# Editing a minibinder against a *Puccinia coronata* protein

The target was an integrase zinc-binding domain-containing protein from *Puccinia coronata* f. sp. *avenae*.

Target sequence: MLHTSIVAAYDTDPFCVALKKVLSLREDSTIVDNLMFVDGQLVIPNTHSIQKNLINKEHVRLGHLGFIKTLTELHRKFFWTHMSRDVKNASKVCTTLPLTLLDH

Starting binder, the first template: MKEVKGEYITIYKDGENFIIKLDSEKLKASLSPEQIDRLKEEIIKLYKDYGIEPKKFEIKVKAKGDLTLEEVKPLAEIEIDDLVFRLLQ

The two are predicted to dock like this:
């Protein structure tokens, strides 16, 4: 379950451990059901499988519209510190796939 | 000197001040020169510093209260990431 995986990883991710200690210093940040939110964005721990799955889901949903569109939609819901780089790298892989792998 | 590194920044503590060093190579990979200039302007407004020299990609900031370097890092990373995202729009 995604909720359980995120909450469990908060305690082992150094950024999330540090953020939890200072989250109350930010007015636009909160904890809801043990999940951390910054400016309405769910904080995603540095767990490659979670981050990759979120990116892939949005990339497919948007029909390969590219880096900026995918990043914009993820940013509406999620936060992690290297998200822009991760999305850009994922978009490069999709763009470089040869068209011969598509049924046409 | 103790430092902490983020995606686009490195932060040092210098006495009562924090020095935010921008990673120019990572910024150039994501932003145009014009966007980087706007980023510097927004960082200065955000942290209300003492007249920082933006050409060196270093911002000197005096934080309110007694924050440690480890406490400032996640706060600064959130703000810088948000600015970068807005500039990419």
């Amino acid at each position: 379950m995604l909720h359980t995986s995120i909450v469990a990883a908060y305690d082992t991710d150094p950024f999330c451990v540090a953020l939890k200690k200072v989250l109350s210093l930010r007015e636009d940040s909160t904890i809801v059901d043990n999940l951390m939110f910054v400016d309405g964005q769910l904080v995603i721990p540095n767990t490659h499988s979670i981050q990759k799955n979120l990116i892939n889901k949005e990339h497919v949903r948007l029909g390969h519209l590219g880096f900026i569109k995918t990043l914009t939609e993820l940013h509406r819901k999620f936060f992690w510190t290297h998200m822009s780089r991760d999305v850009k790298n994922a978009s490069k892989v999709c763009t470089t796939l040869p068209l011969t792998l598509l049924d046409h | 000197m103790k430092e902490v590194k983020g995606e686009y920044i490195t932060i040092y503590k210098d006495g009562e001040n924090f020095i935010i060093k921008l990673d120019s190579e990572k910024l150039k990979a994501s932003l145009s020169p014009e966007q980087i200039d706007r980023l510097k302007e927004e960082i200065i407004k955000l942290y209300k510093d003492y007249g920082i020299e933006p050409k060196k990609f270093e911002i000197k900031v005096k934080a309110k209260g007694d924050l440690t370097l480890e406490e400032v890092k996640p706060l600064a990373e959130i703000e810088i990431d948000d600015l970068v995202f807005r500039l990419l729009q």

All structures and binding effects here were computed, not measured.

## Variant 1

With Glu71Ala, Phe85Tyr and Leu88Thr, the predicted grip on the target was looser than before. All three edits lay in binder helix 3. Glu71 had rested against target Val22, Phe85 against target Leu71, Thr72 and His75, and Leu88 had grazed a mostly nonpolar patch nearby. The variant could not be placed reliably, so its new contacts were unknown.

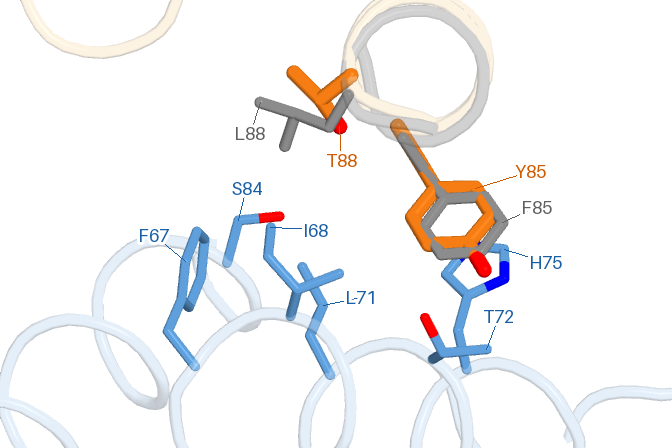
Phe85Tyr and Leu88Thr near target Phe67, Ile68, Leu71 and His75, with old side chains gray, new ones orange and target residues blue. Only one of the repeated predictions is pictured each time, with dashes for its possible hydrogen bonds; the description keeps to bonds found in a majority of the models.

## Variant 2

With Glu7Lys and Leu88Arg, modelled binding came out much weaker than for the template, with no dependable pose. Glu7, in a binder loop, had leaned on target His82 and formed a salt bridge with target Arg85. Lysine would repel that arginine, while Arg88 would bring charge toward target Phe67, Ile68 and Leu71. Either could have hurt.

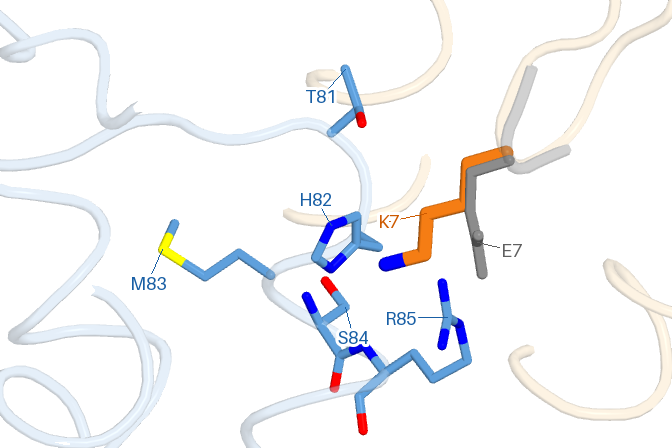
Glu7Lys, laid onto the template's pose, near target His82, Ser84 and Arg85.

## Variant 3

The binder was altered by Leu67Tyr and Glu79Leu, and its predicted grip loosened. The larger loop residue Tyr67 settled against target Leu25, which leucine had only brushed. In helix 3, however, Leu79 gave up the salt bridge to target Arg26 and found no lasting partner. The lost charge pair probably outweighed the added packing.

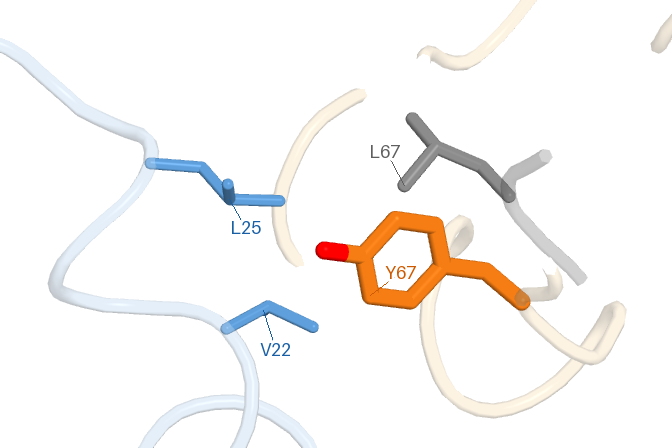
Leu67Tyr near target Val22 and Leu25.

## Variant 4

With Glu7Arg and Glu71Met, the binder's computed hold loosened sharply, and its placement was uncertain. A positive residue again replaced the salt-bridge partner of target Arg85, suggesting repulsion. Methionine also replaced the glutamate beside target Val22, and its share of the loss could not be separated.

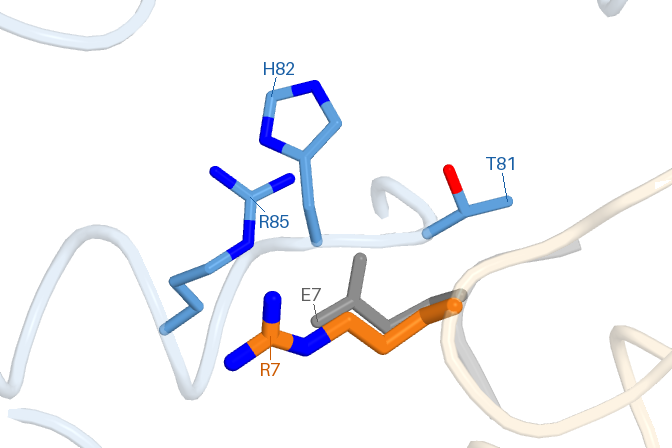
Glu7Arg, laid onto the template's pose, near target Thr81, His82 and Arg85.

## Variant 5

Ser30Glu and Leu88Met made the binder stickier toward the target in the prediction, and this variant became the template. In helix 1, Ser30 had hardly reached target Lys88. Glu30 formed a salt bridge with target Arg85 and hydrogen-bonded through its backbone to target Lys88, a bond previously made by binder Ala29. An acid plausibly suited this basic patch.

The flexible Met88 nestled against target Ser84, and binder Asp81 gained a hydrogen bond to the backbone of target His82. Either edit might have driven the gain.

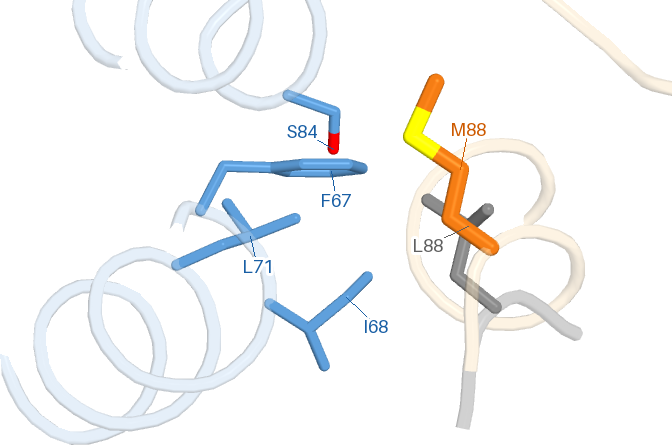
Leu88Met near target Phe67, Ile68, Leu71 and Ser84.

## Variant 6

With Glu7Lys, Glu30Asp and Phe85Met, the modelled grip was looser than before. Lys7 and the shorter Asp30 both lost their salt bridges to target Arg85, a likely cause. Met85 kept target His75 but exchanged target Leu71 and Thr72 for Phe79 and Met83. New hydrogen bonds from binder Asp82 and Gln89 to target His75 did not compensate.

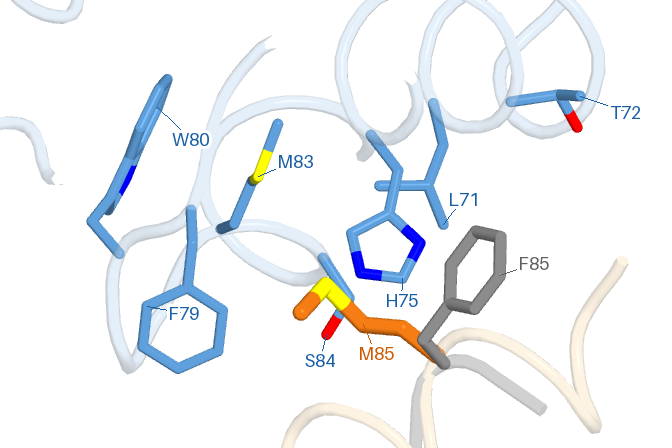
Phe85Met near target Leu71, Thr72, His75, Phe79 and Met83.

## Variant 7

With Glu30Ser and Glu79Gln, predicted binding came out weaker than for the template. Ser30 only skimmed target Ser84 and no longer paired with target Arg85. Gln79, similar to glutamate in size but neutral, lost target Arg26. Together with the earlier leucine, this suggested that binder position 79 needed a charge rather than just polarity.

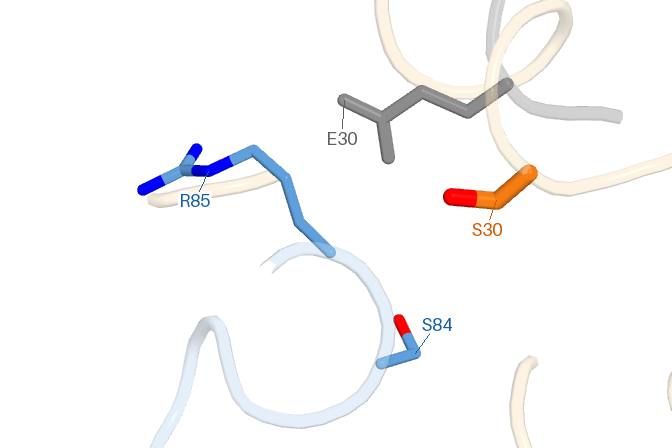
Glu30Ser near target Ser84 and Arg85.

## Variant 8

The binder was altered by Glu79Asp and Asp81Thr, and its computed grip tightened, making this the new template. Asp79 preserved the salt bridge to target Arg26 despite its shorter reach. Binder Thr81 stayed against target Phe79 but dropped aspartate's contact with target Thr81 and its hydrogen bond to the target His82 backbone.

Binder Glu7 left target Arg85 and hydrogen-bonded to the backbone of target His82, Met83 and Ser84. Removing the acid at binder position 81 may have freed that site, since backbone NH groups suit a carboxylate, but neither edit was tried alone.

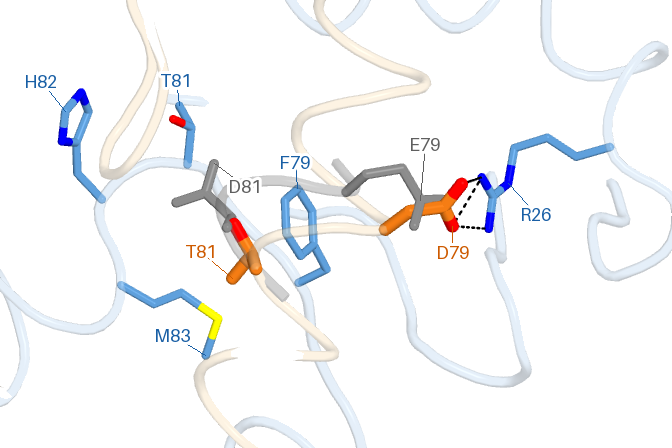
Asp81Thr and Glu79Asp near target Arg26, Phe79, Thr81 and His82.

## Variant 9

With Glu70His and Phe85Gln, the predicted hold loosened greatly, and no trustworthy pose emerged. Glu70, in helix 3, had made only glancing contact with target Ala18, whereas Phe85 had lain against target Leu71, His75, Met83 and Ser84. Putting a polar amide on that largely hydrophobic surface seemed the likelier problem.

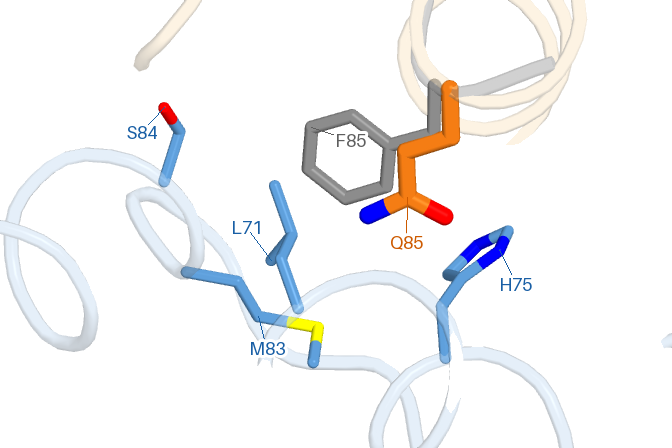
Phe85Gln, laid onto the template's pose, near target Leu71, His75, Met83 and Ser84.

## Variant 10

Glu71Gln, Lys73Phe and Pro74Ala rendered the modelled binder stickier, and all three were carried into the template. Gln71 kept target Val22 and added target Ala18. Phe73 packed against target Phe15, which lysine had scarcely touched. Ala74 retained proline's contacts with target Phe15 and Leu19, though not Ala18. Further along helix 3, Met88 reached target Ile68.

Fewer charges and an aromatic ring plausibly suited this nonpolar face, and alanine generally favors a helix more than proline does. The individual contributions remained unresolved.

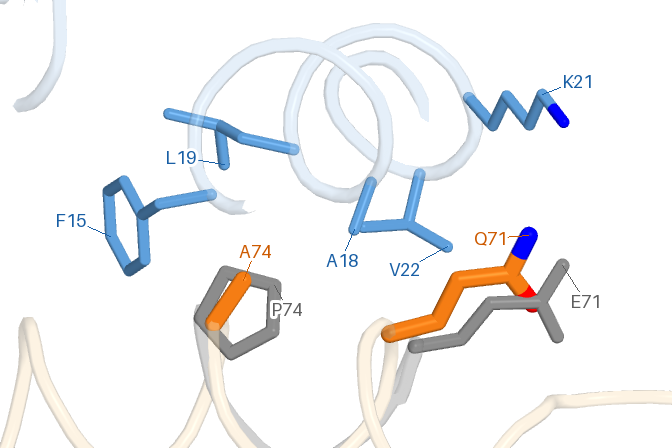
Pro74Ala and Glu71Gln near target Phe15, Ala18, Leu19 and Val22.

## Variant 11

With Asp82Gly and Phe85Ile, the predicted grip was no tighter or looser than before, so the template stayed. In helix 3, Gly82 removed a negative charge near target Asp39 but also most of the contact with target His75, effects that may have cancelled. Ile85 kept target Leu71, His75 and Met83 and traded Ser84 for Thr72, suggesting that an aliphatic side chain could serve here.

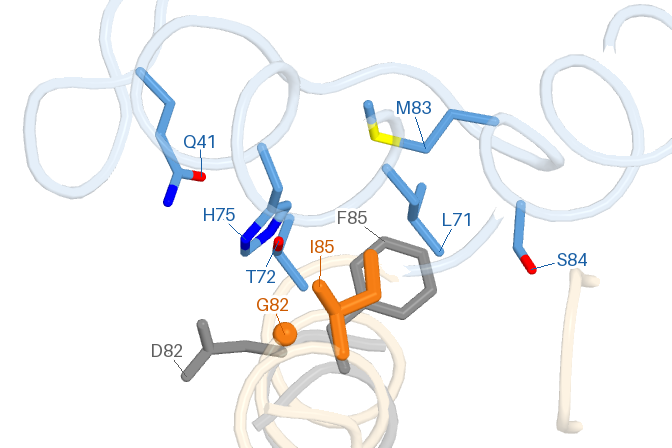
Phe85Ile and Asp82Gly near target Gln41, Leu71, His75 and Met83.

## Variant 12

With Ile52Ala and Phe85Ile, computed binding came out far weaker than for the template. The pose shifted, Ile85 held only target Leu71 and His75, and binder Glu7 lost its hydrogen bonds to the backbone of target Met83 and Ser84. Position 52, in binder strand 3, had no lasting target contact before or after. Because Ile85 had just been tolerated, the smaller Ala52 may have disturbed the binder's own packing.

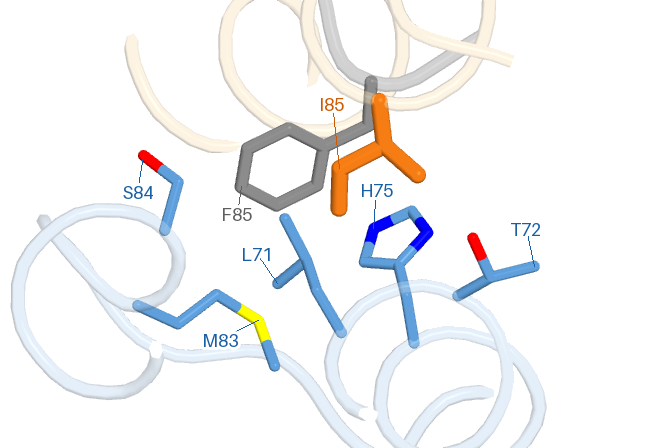
Phe85Ile near target Leu71, Thr72, His75 and Met83.

## Variant 13

The binder was altered by Glu3Ile and Asp82Gly, and its predicted grip stayed about as it was. Loop position 3 made no persistent target contact with either side chain. Gly82 again traded packing against target His75 for relief from the like charge of target Asp39, with no apparent net benefit.

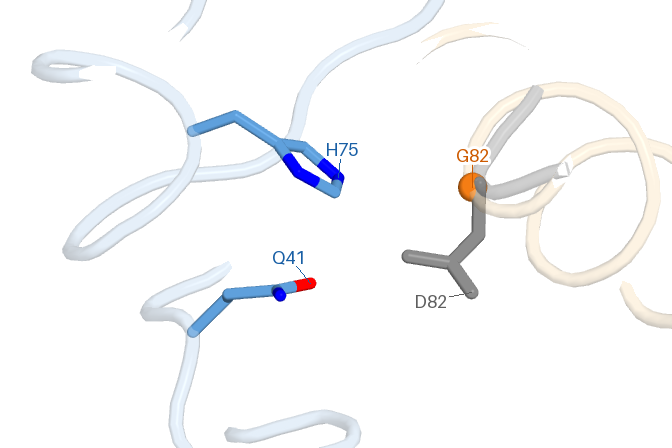
Asp82Gly near target Gln41 and His75.

## Variant 14

With Lys5Glu and Phe85Ile, the modelled hold was essentially unchanged. Loop residue Glu5 hydrogen-bonded through its backbone to target His82, which Lys5 had only grazed. Against that gain, Ile85 lost target Met83 and Ser84, binder Glu30 lost a hydrogen bond to target Ser84, and binder Met88 left target Ile68.

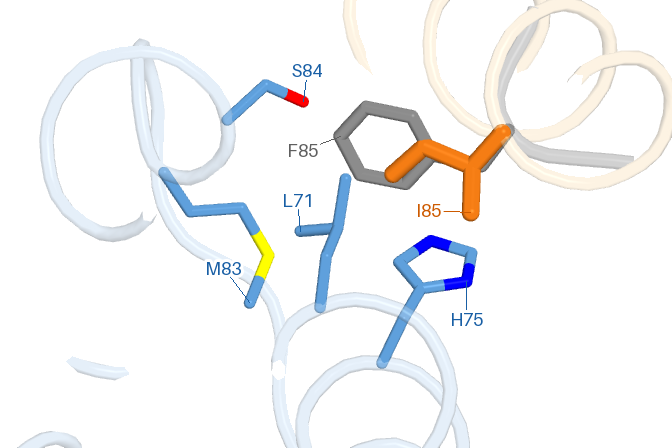
Phe85Ile near target Leu71, His75, Met83 and Ser84.

## Variant 15

Lys5Glu and Ala76Val left the binder no more or less sticky in the prediction. This time Glu5 merely brushed target His82, so its earlier hydrogen bond appeared unreliable. Val76, in helix 3, engaged the target no more than alanine had. Both positions seemed peripheral.

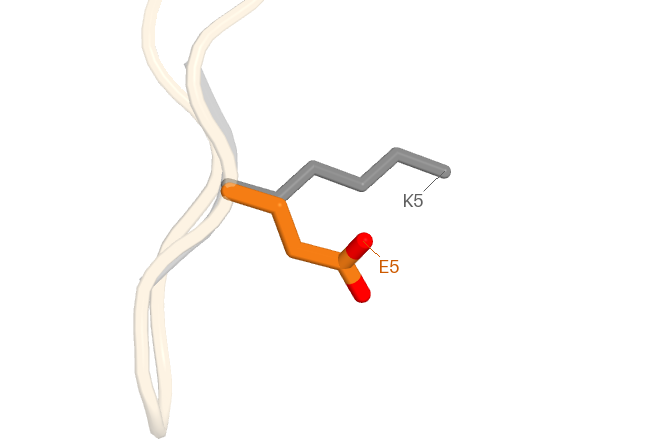
Lys5Glu, with no target residue close enough to be drawn.

## Variant 16

With Tyr8Phe, Gly65Ile and Phe85Ile, the predicted grip was much looser than before, and the pose could not be settled. Phe8 lacked the hydroxyl with which loop residue Tyr8 could hydrogen-bond to target Ser84. Gly65 had no regular target contact, but a branched replacement might have strained its loop. Since Ile85 was tolerated elsewhere, suspicion fell on these two edits.

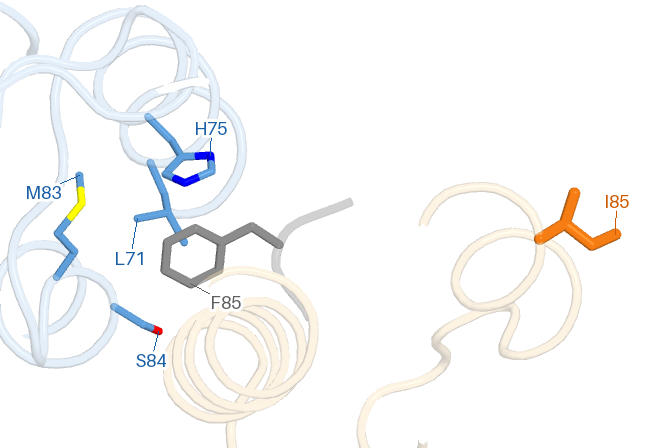
Phe85Ile, laid onto the template's pose, near target Leu71, His75, Met83 and Ser84.

## Variant 17

With Glu3Ile and Phe85Ile, computed binding came out about equal to the template's. Ile3 stayed clear of the interface. Ile85 lay against target Leu71, Thr72 and His75, giving up Met83 and Ser84, while binder Met88 again lost target Ile68. Isoleucine looked like a workable substitute for the ring, with no advantage.

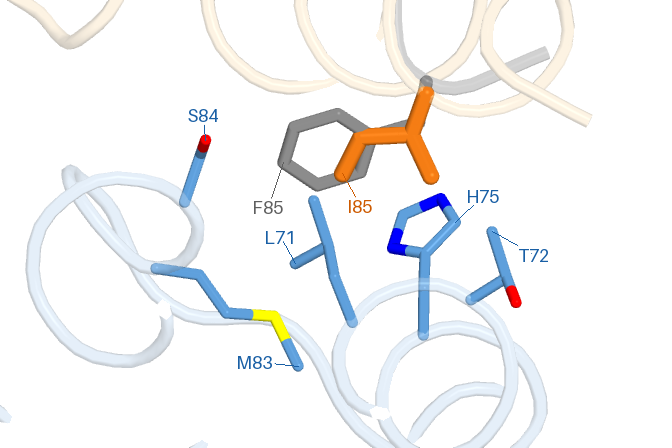
Phe85Ile near target Leu71, Thr72 and His75.

## Variant 18

The binder was altered by Ala74Leu and Phe85Tyr, and its predicted grip loosened considerably. The bulkier Leu74 kept target Phe15 but exchanged target Leu19 for Ala18. Tyr85 retained phenylalanine's packing and added hydrogen bonds to the backbone of target Met83 and Ser84.

Meanwhile, binder Glu7 lost its hydrogen bond to target Met83, and binder Tyr8 and Glu30 lost theirs to target Ser84. The new hydroxyl may have competed for this site, although crowding by Leu74 could also have contributed.

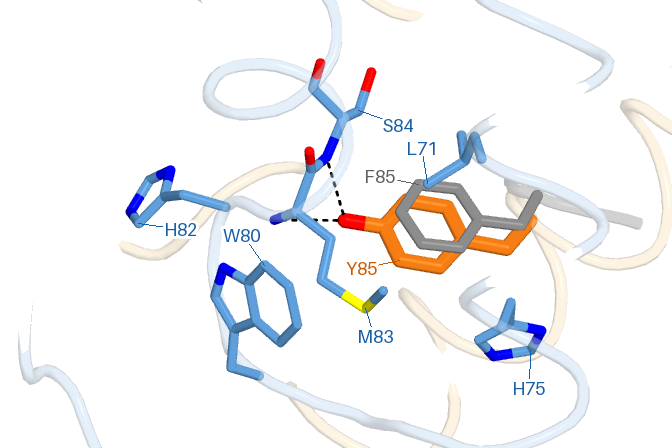
Phe85Tyr near target Leu71, His75, Met83 and Ser84.

## The best design and what the target favors

Variant 10 was the best overall, with a confidently modelled interface and far stronger predicted binding than the starting binder. It carried Ser30Glu, Glu71Gln, Lys73Phe, Pro74Ala, Glu79Asp, Asp81Thr and Leu88Met.

Final sequence: MKEVKGEYITIYKDGENFIIKLDSEKLKAELSPEQIDRLKEEIIKLYKDYGIEPKKFEIKVKAKGDLTLEQVFALAEIDITDLVFRLMQ

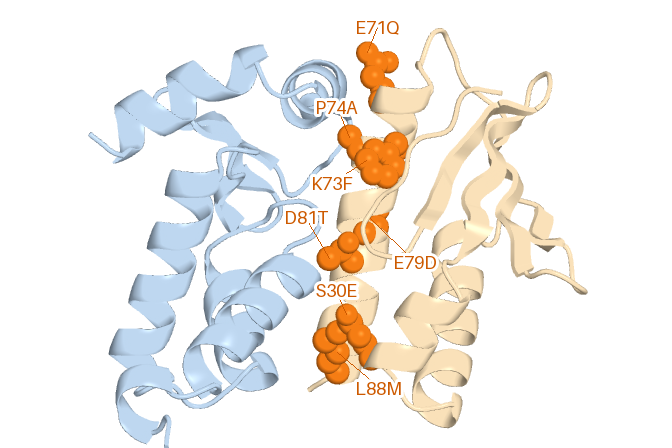
The final complex, with the target pale blue, the binder pale orange and side chains that differ from the start as orange spheres.

The predictions favored binder helix 3 as the main contact surface. Its Gln71, Phe73, small Ala74, Leu75 and Ile78 provided uncharged packing across target Phe15, Ala18, Leu19 and Val22. Binder Glu77 hydrogen-bonded to target Thr81, and a neutral binder Thr81 lay against target Phe79. Binder position 85 suited hydrophobic phenylalanine or isoleucine against target Leu71 and His75, with binder Met88 covering target Ile68 and Leu71.

Acids were favored at binder positions 7, 30 and 79. Glu7 gripped the target backbone from His82 to Arg85, Glu30 paired with target Lys88 in the final model, and Asp79 paired with target Arg26. Binder Tyr8 and Glu30 also hydrogen-bonded to target Ser84.

The predictions argued against positive charge at binder positions 7 and 88, shorter side chains at 30, neutral ones at 79, and glutamine or tyrosine at 85. They also suggested caution about enlarging Ala74 or replacing Tyr8, Ile52 or Gly65. Because edits always came in combination, each of these preferences remained an inference.